Engineer: Our target is a bacterial KH domain-containing protein. The site covers an exposed strand, the neighbouring helices and several loops, and the binder is a 94-residue minibinder.

The target sequence is: MQESDVALLEQIIKAIVEKPENVAISRKVDEMGVLLTVRLDDKDAGALIGRGGETIAAIRRIMKLVGIKANARINIKLDVPPRSKNAYDKPSIEDQSNNPREL

The starting binder is: SEEDLDEENRLTVYREDGYIKVAKKSGAEVSLPDLPGVTAEQNSDPMVSVTYPPEARDSHIRSYELIEKSGHFSASPYRDGDNYVIQITPIPPQ

Folding the sequences together gives this model.
Amino acid sequence: MQESDVALLEQIIKAIVEKPENVAISRKVDEMGVLLTVRLDDKDAGALIGRGGETIAAIRRIMKLVGIKANARINIKLDVPPRSKNAYDKPSIEDQSNNPREL
Amino acid sequence: SEEDLDEENRLTVYREDGYIKVAKKSGAEVSLPDLPGVTAEQNSDPMVSVTYPPEARDSHIRSYELIEKSGHFSASPYRDGDNYVIQITPIPPQ
Repeated sequence: MQESDVALLEQIIKAIVEKPENVAISRKVDEMGVLLTVRLDDKDAGALIGRGGETIAAIRRIMKLVGIKANARINIKLDVPPRSKNAYDKPSIEDQSNNPREL
Repeated sequence: SEEDLDEENRLTVYREDGYIKVAKKSGAEVSLPDLPGVTAEQNSDPMVSVTYPPEARDSHIRSYELIEKSGHFSASPYRDGDNYVIQITPIPPQ
């Protein structure tokens, strides 16, 4: 039996992404609460986050209420590969466009 | 193009003045603890991640608190192996 928090989150995400067949959620509980890790097609991360972060913020708000009912903190991780390797120093146009370590 | 419409909420992450800075193009920013072993990366637009080594657990907790108080960013804290991670996304302006 799938946990209710996973089932809800999975249904919401599959309804909004382009490749629902690539959506998978894993669940882990530790001292920080319940972690729901979302795997999806790399190009669907933008759809899940939404303009200005509005979609993921709404999803997190809903899942917070689910967590309160279950007496748990629910944290949502989007499992996507890095797009850029580093931004440790304040970036400049030349550093961003000509970083030789990425070539 | 249509993809350029979200430019104001694009996040950057960089080091400045002994902090890890997470900033929107609009100028909103938060300054997070920086310690040896802390790493940061840009994942998907507009998402960034900051990773704290296990000895920096208190700094991870402080970072989560700072991000939440800012009102400009949302955070998802979690443990990854022995490390502590914060995945950060923008919050739309009110």

Analyst: Every structure and outcome here is a computed prediction, and none comes from an experiment. Each step edits the parent sequence, meaning the best binder so far.

Engineer: What does N43D do, in the binder's fourth strand?

Analyst: It is predicted to be tolerated, with no gain, so the parent stays. N43 makes a backbone hydrogen bond with target R83, whereas aspartate only grazes target P81 to R83. New packing elsewhere, including binder S44 against target V80, may compensate.

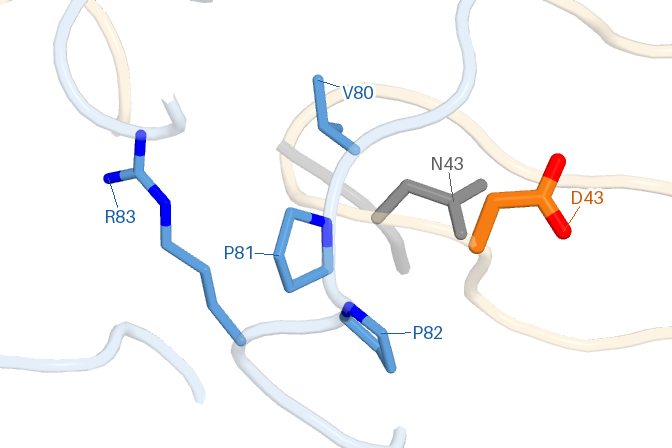
N43D beside target V80 to R83, with the old side chain gray, the new one orange and target residues blue. Dashes in these pictures mark polar contacts in a single prediction; the discussion ignores those that don't recur across predictions.

Engineer: And Y78R, in the sixth strand?

Analyst: It comes out far behind in the prediction and is dropped. Tyrosine rests against target L35 and K77, while the arginine variant cannot be placed reliably. Putting a positive charge where a ring met a leucine and a lysine probably costs packing and adds repulsion.

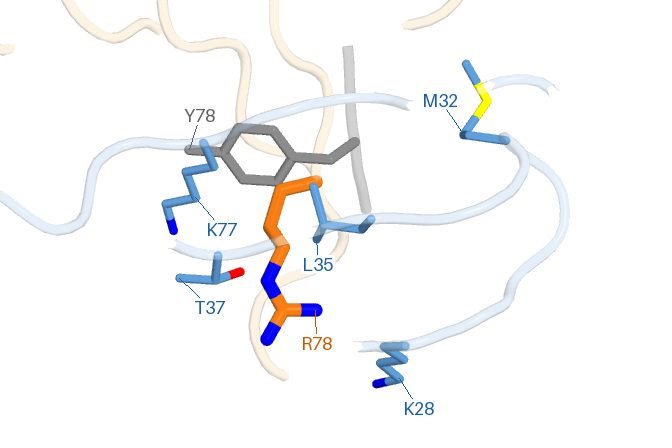
Y78R with target K28, M32, L35, T37 and K77.

Engineer: How about D45I/S76R/P92R, covering two loops and the sixth strand?

Analyst: The calculation strongly disfavors it. In the parent, which we keep, D45 brushes target I49 and R83, S76 hydrogen-bonds to the backbone of target I76, and P92 lies against target E54. The variant has no dependable pose, and no single edit can be blamed.

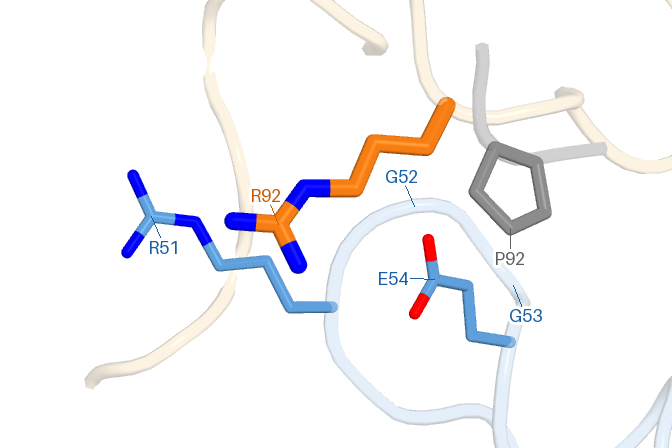
P92R near target R51 to E54.

Engineer: What happens with D6N/T39A/M47K?

Analyst: Predicted affinity decreases, the pose becomes uncertain, and the set is discarded. In the first helix, binder D6 contacts target R51 and the G52 backbone, while binder T39 hardly reaches target Y88. M47, in the fifth strand, packs against target L78. Lysine may suit that nonpolar contact poorly, but its effect is not isolated.

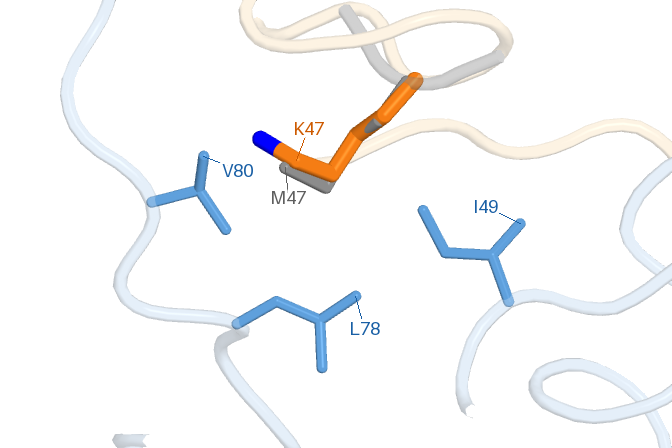
M47K with target I49, L78 and V80.

Engineer: N43E/P77A/Q87E changes three strands. How does it compare?

Analyst: It comes out about level and is not adopted. E43 preserves the backbone bond to target R83. A77 trades proline's packing on target M32 and N75 for a backbone hydrogen bond to N75. E87 gains a salt bridge to target R60 and loses packing on target L78, though it still bonds to that backbone. These exchanges may cancel.

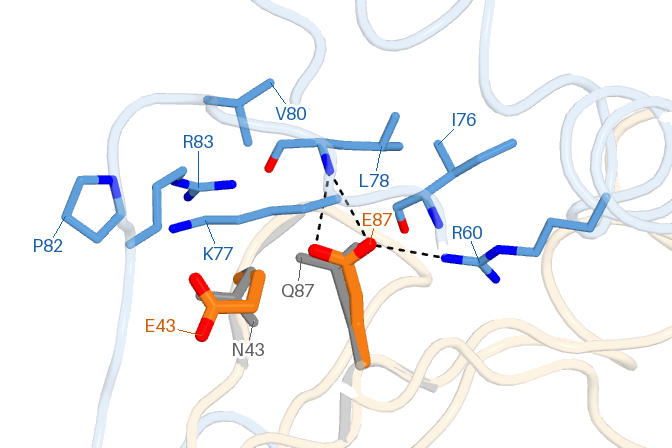
Q87E and N43E with target R60, K77, L78 and R83.

Engineer: What about V13S, in the first strand?

Analyst: Predicted affinity is essentially unchanged, so the parent stands. Valine only skims target A87 and Y88, and serine skims A87, which suggests a peripheral position. Binder Q42 and N43 lose contacts with target S84 and R83 at no evident cost.

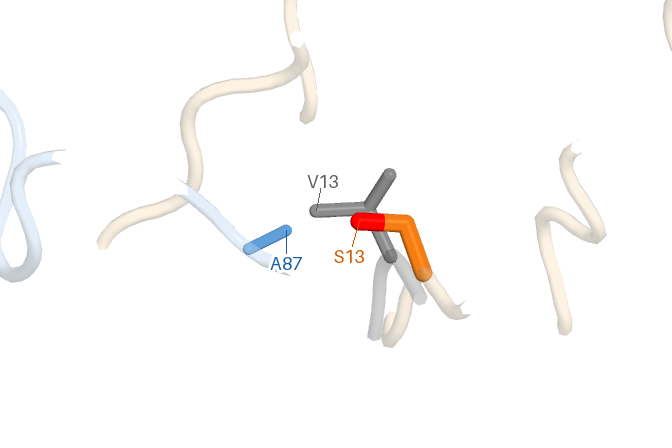
V13S beside target A87.

Engineer: How does Y78F fare in the sixth strand?

Analyst: It comes out ahead in the prediction and enters the parent sequence. Phenylalanine packs against target L35 and K77 just as tyrosine does, so the contacts do not explain the gain. Possibly the ring supplies the useful packing, and the hydroxyl is a small burden at a partly buried spot.

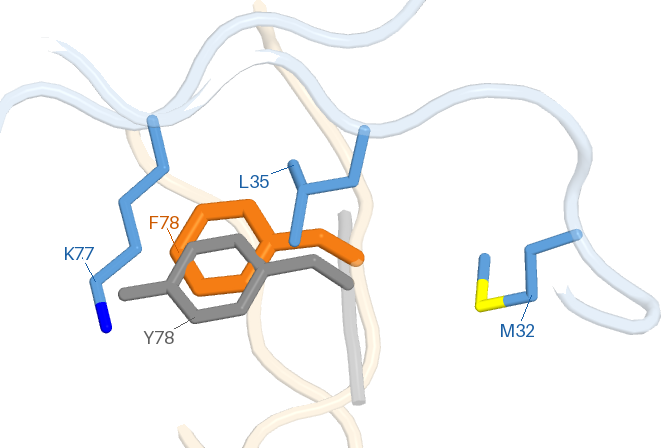
Y78F with target M32, L35 and K77.

Engineer: And V13N/H60L/F78S on that parent?

Analyst: This step is predicted to be severely damaging and is rejected. No reliable pose emerges. Binder V13 is marginal, but H60, in the second helix, sits against target M32, and F78 covers target L35 and K77. Serine is presumably too small to replace the ring, although the other edits could contribute.

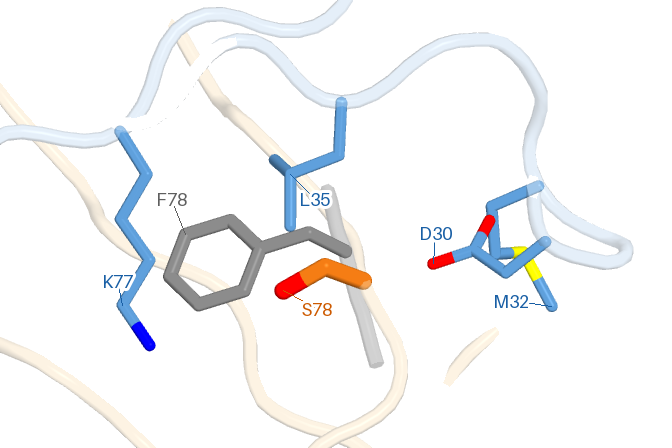
F78S with target D30, M32, L35 and K77.

Engineer: What does P46L/M47L/D58E give?

Analyst: Predicted affinity increases greatly, and all three edits are carried forward. Loop residue L46 keeps proline's contact with target I49, and L47 packs against target V80 where methionine met L78. Position 58, in the second helix, has no steady partner either way. Binder N43 gains a hydrogen bond to the target V80 backbone, and binder D45 a salt bridge to target R83. The leucines may seat this segment better on a nonpolar patch, but the credit belongs to the set.

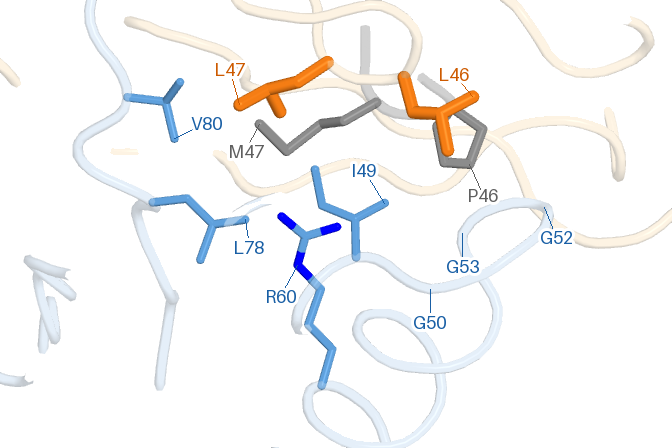
M47L and P46L with target I49, G52, L78 and V80.

Engineer: How about E16Y/N43D/P90R, all in strands?

Analyst: It falls far behind in the prediction and is set aside. Y16 loses glutamate's faint contact with target K90. D43 gives up the bond and packing to target V80, which binder L47 also leaves. Where P90 lay against target G52 and G53, arginine bonds to the G52 backbone, and binder D6 and N9 lose that glycine. N43D alone is neutral on the starting design, so either its context now matters or the other edits carry the cost.

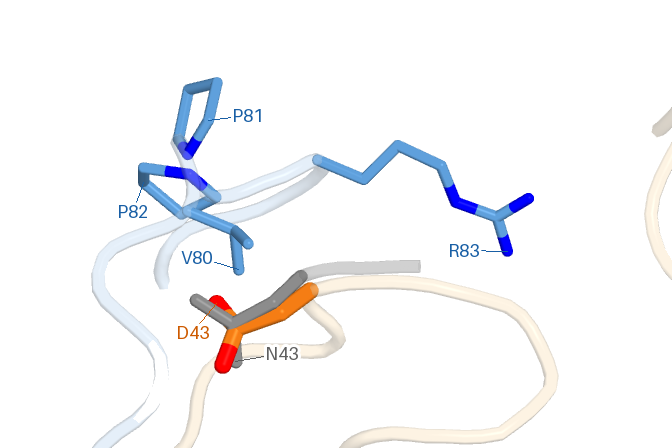
N43D with target V80, P81, P82 and R83.

Engineer: And R15M/L47V/P90Y?

Analyst: Predicted affinity decreases sharply, with no trustworthy pose, so we keep the parent. There, R15 packs and hydrogen-bonds with target Y88, L47 meets target V80, and P90 meets target G52 and G53. Valine may be too short, or tyrosine too bulky, but this step cannot separate them.

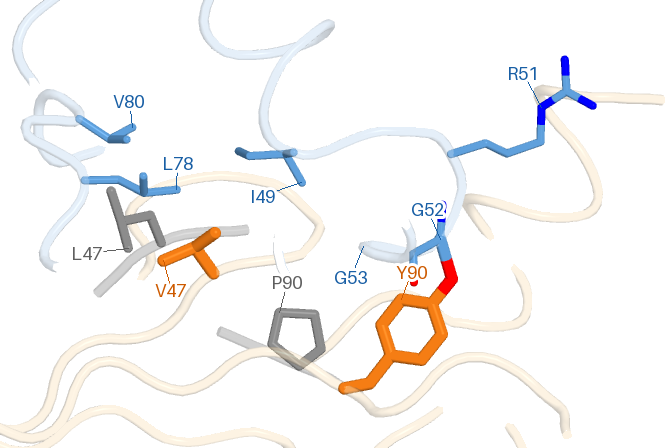
P90Y and L47V with target I49, G52, G53 and V80.

Engineer: What comes of N43I/D45E/F78Y?

Analyst: It is heavily disfavored by the calculation and is not kept. I43 still packs against target V80 but loses the hydrogen bond, and E45 loses the salt bridge to target R83 despite keeping its charge. Y78 retains the ring contacts while undoing an earlier gain. The lost polar links plausibly add to that cost.

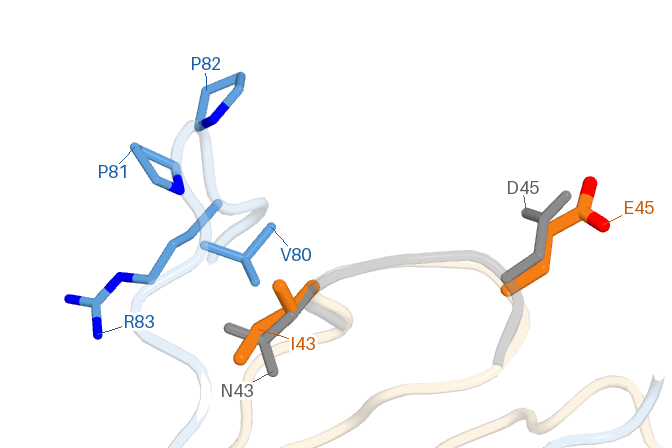
N43I and D45E beside target V80 to R83.

Engineer: Where does D6A/D17S/R79V land?

Analyst: About even in the prediction, leaving the parent in place. A6 keeps packing on target R51 but loses the bond to G52, and loop position 17 has no steady contact. In the sixth strand, V79 exchanges a salt bridge with target E31 for backbone bonds to target K28 and D30, plus packing on D30. Binder R57 now pairs with E31, perhaps filling in.

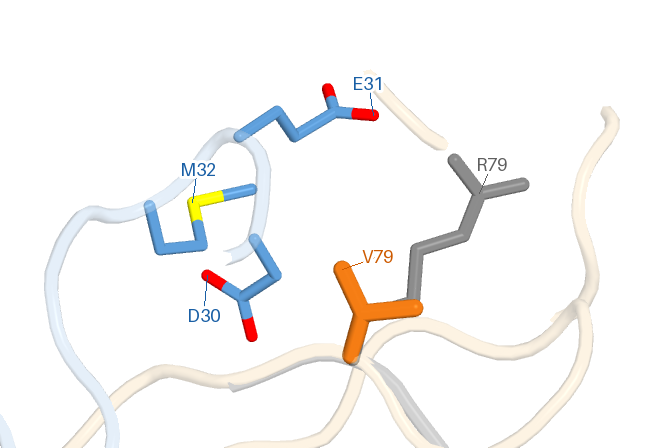
R79V near target D30, E31 and M32, with the old binder laid onto the new pose.

Engineer: What about E2R, near the binder's amino terminus?

Analyst: The calculation is indifferent, and E2 stays. Glutamate scarcely reaches target R51 and arginine scarcely reaches target A47, so the charge probably sits too far out to matter.

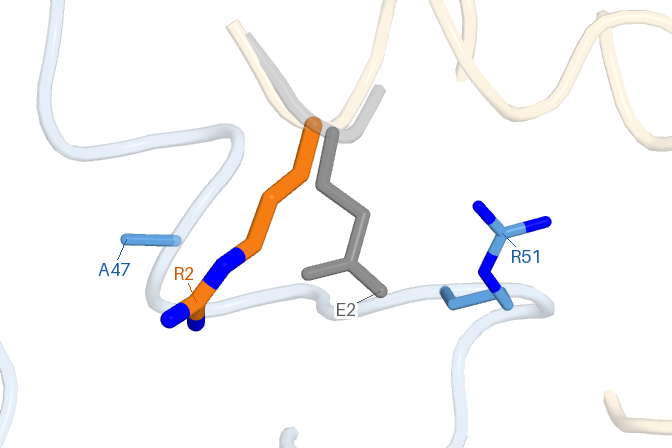
E2R with target A47 and R51.

Engineer: And the same reversal in the fourth strand, E41R?

Analyst: It is predicted to be tolerated, without an advantage to carry forward. Both residues lean on target P82, suggesting that this contact uses the side chain's carbon stem more than its charged tip.

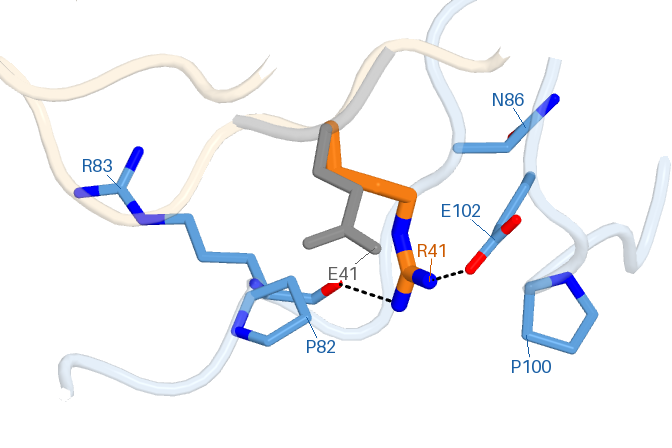
E41R with target P82, R83, N86, P100 and E102.

Engineer: How does E16Q do, in the first strand?

Analyst: Predicted affinity holds steady, as does the parent sequence. Binder E16 has only a glancing contact with target K90 in this parent, and glutamine has no steady partner. There is apparently little to lose.

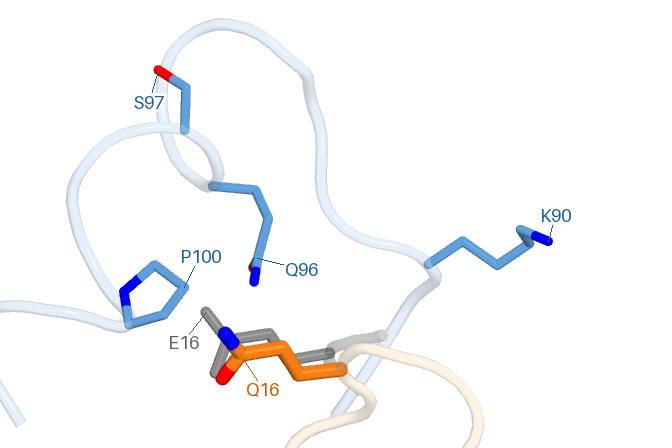
E16Q with target K90, Q96, S97 and P100.

Engineer: What is the outcome for V13L/P77V/Y84F?

Analyst: It roughly ties in the prediction and is not taken up. The longer L13 packs against target Y88. V77 keeps target M32 but loses N75, and F84, in the seventh strand, meets M32 as tyrosine does. Nonpolar replacements seem acceptable around that methionine.

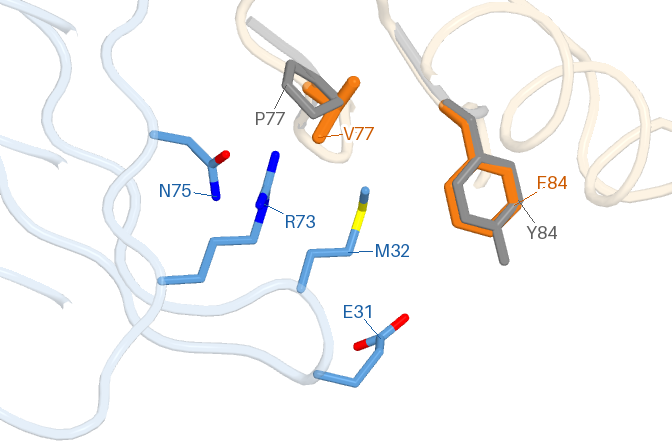
P77V and Y84F with target E31, M32, R73 and N75.

Engineer: And D6Y/S76M/P90Q?

Analyst: It comes out behind in the prediction and is dropped. Y6 loses the bond to target G52 and only brushes R51. M76 swaps serine's bond to the target I76 backbone for packing on R60 and L78, while binder P77 loses target N75. Q90 bonds to the target R51 backbone but leaves G53. The new contacts may not repay the lost hydrogen bonds, though no edit is isolated.

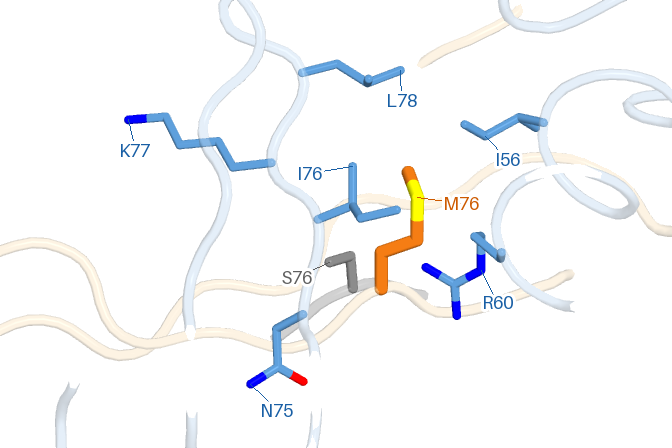
S76M with target I56, R60 and N75 to L78.

Engineer: What does R15A/E65R/K69E do?

Analyst: It is predicted to be advantageous and becomes the parent sequence. A15 gives up arginine's contacts with target Y88 and lightly touches target N99 and R101. Positions 65 and 69, in the second helix, have no steady target contact before or after. Binder L46 and P92 gain packing on target G52, and binder S74 on target A57, while binder D6 and P90 lose some. A small shift in seating may help, but the contacts give no clear cause.

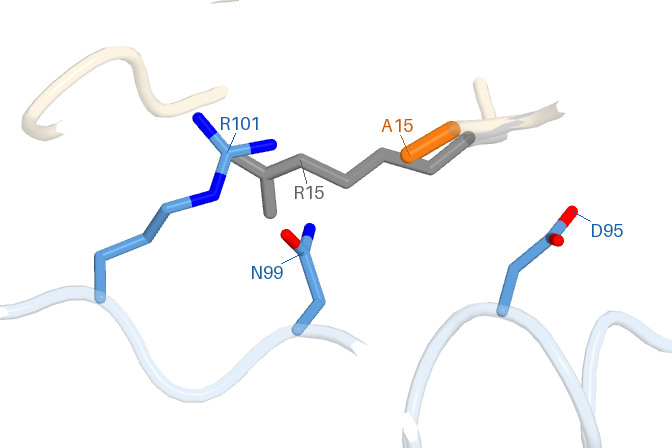
R15A near target D95, N99 and R101, with the old binder laid onto the new pose.

Engineer: Which design is best overall?

Analyst: The one carrying R15A/P46L/M47L/D58E/E65R/K69E/Y78F. It comes out far ahead of the start in the prediction, with a confidently modelled interface.

Its sequence is: SEEDLDEENRLTVYAEDGYIKVAKKSGAEVSLPDLPGVTAEQNSDLLVSVTYPPEARESHIRSYRLIEESGHFSASPFRDGDNYVIQITPIPPQ

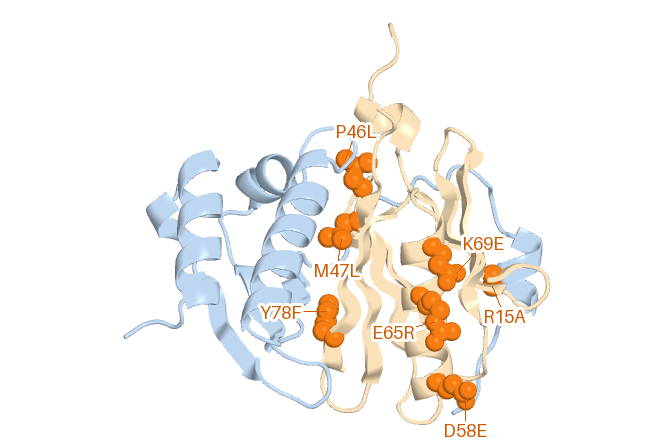
The whole final complex, with the target pale blue, the binder pale orange and side chains that differ from the start as orange spheres.

Engineer: So what does this target want from a binder?

Analyst: The predictions favor an aromatic ring at binder position 78 against target L35 and K77, with phenylalanine preferred to tyrosine. That is the only gain traced to a single edit. Nearby, the favored design uses polar S76 and Q87 to bond to the backbone of target I76 and L78, and T89 to bond to target R60. Binder H60, P77 and Y84 surround target M32.

They also favor leucines at binder 46 and 47 against target I49 and V80, with N43 bonding to the V80 backbone. Compact prolines remain at binder 90 and 92, beside target G52 to E54. Every set replacing either one falls behind, though always alongside other edits.

The calculation disfavors arginine at binder 78, and sets that put serine there, long side chains at 76, or lysine or valine at 47. Binder positions 2, 13, 16 and 41 accept the single edits tried, with no predicted gain.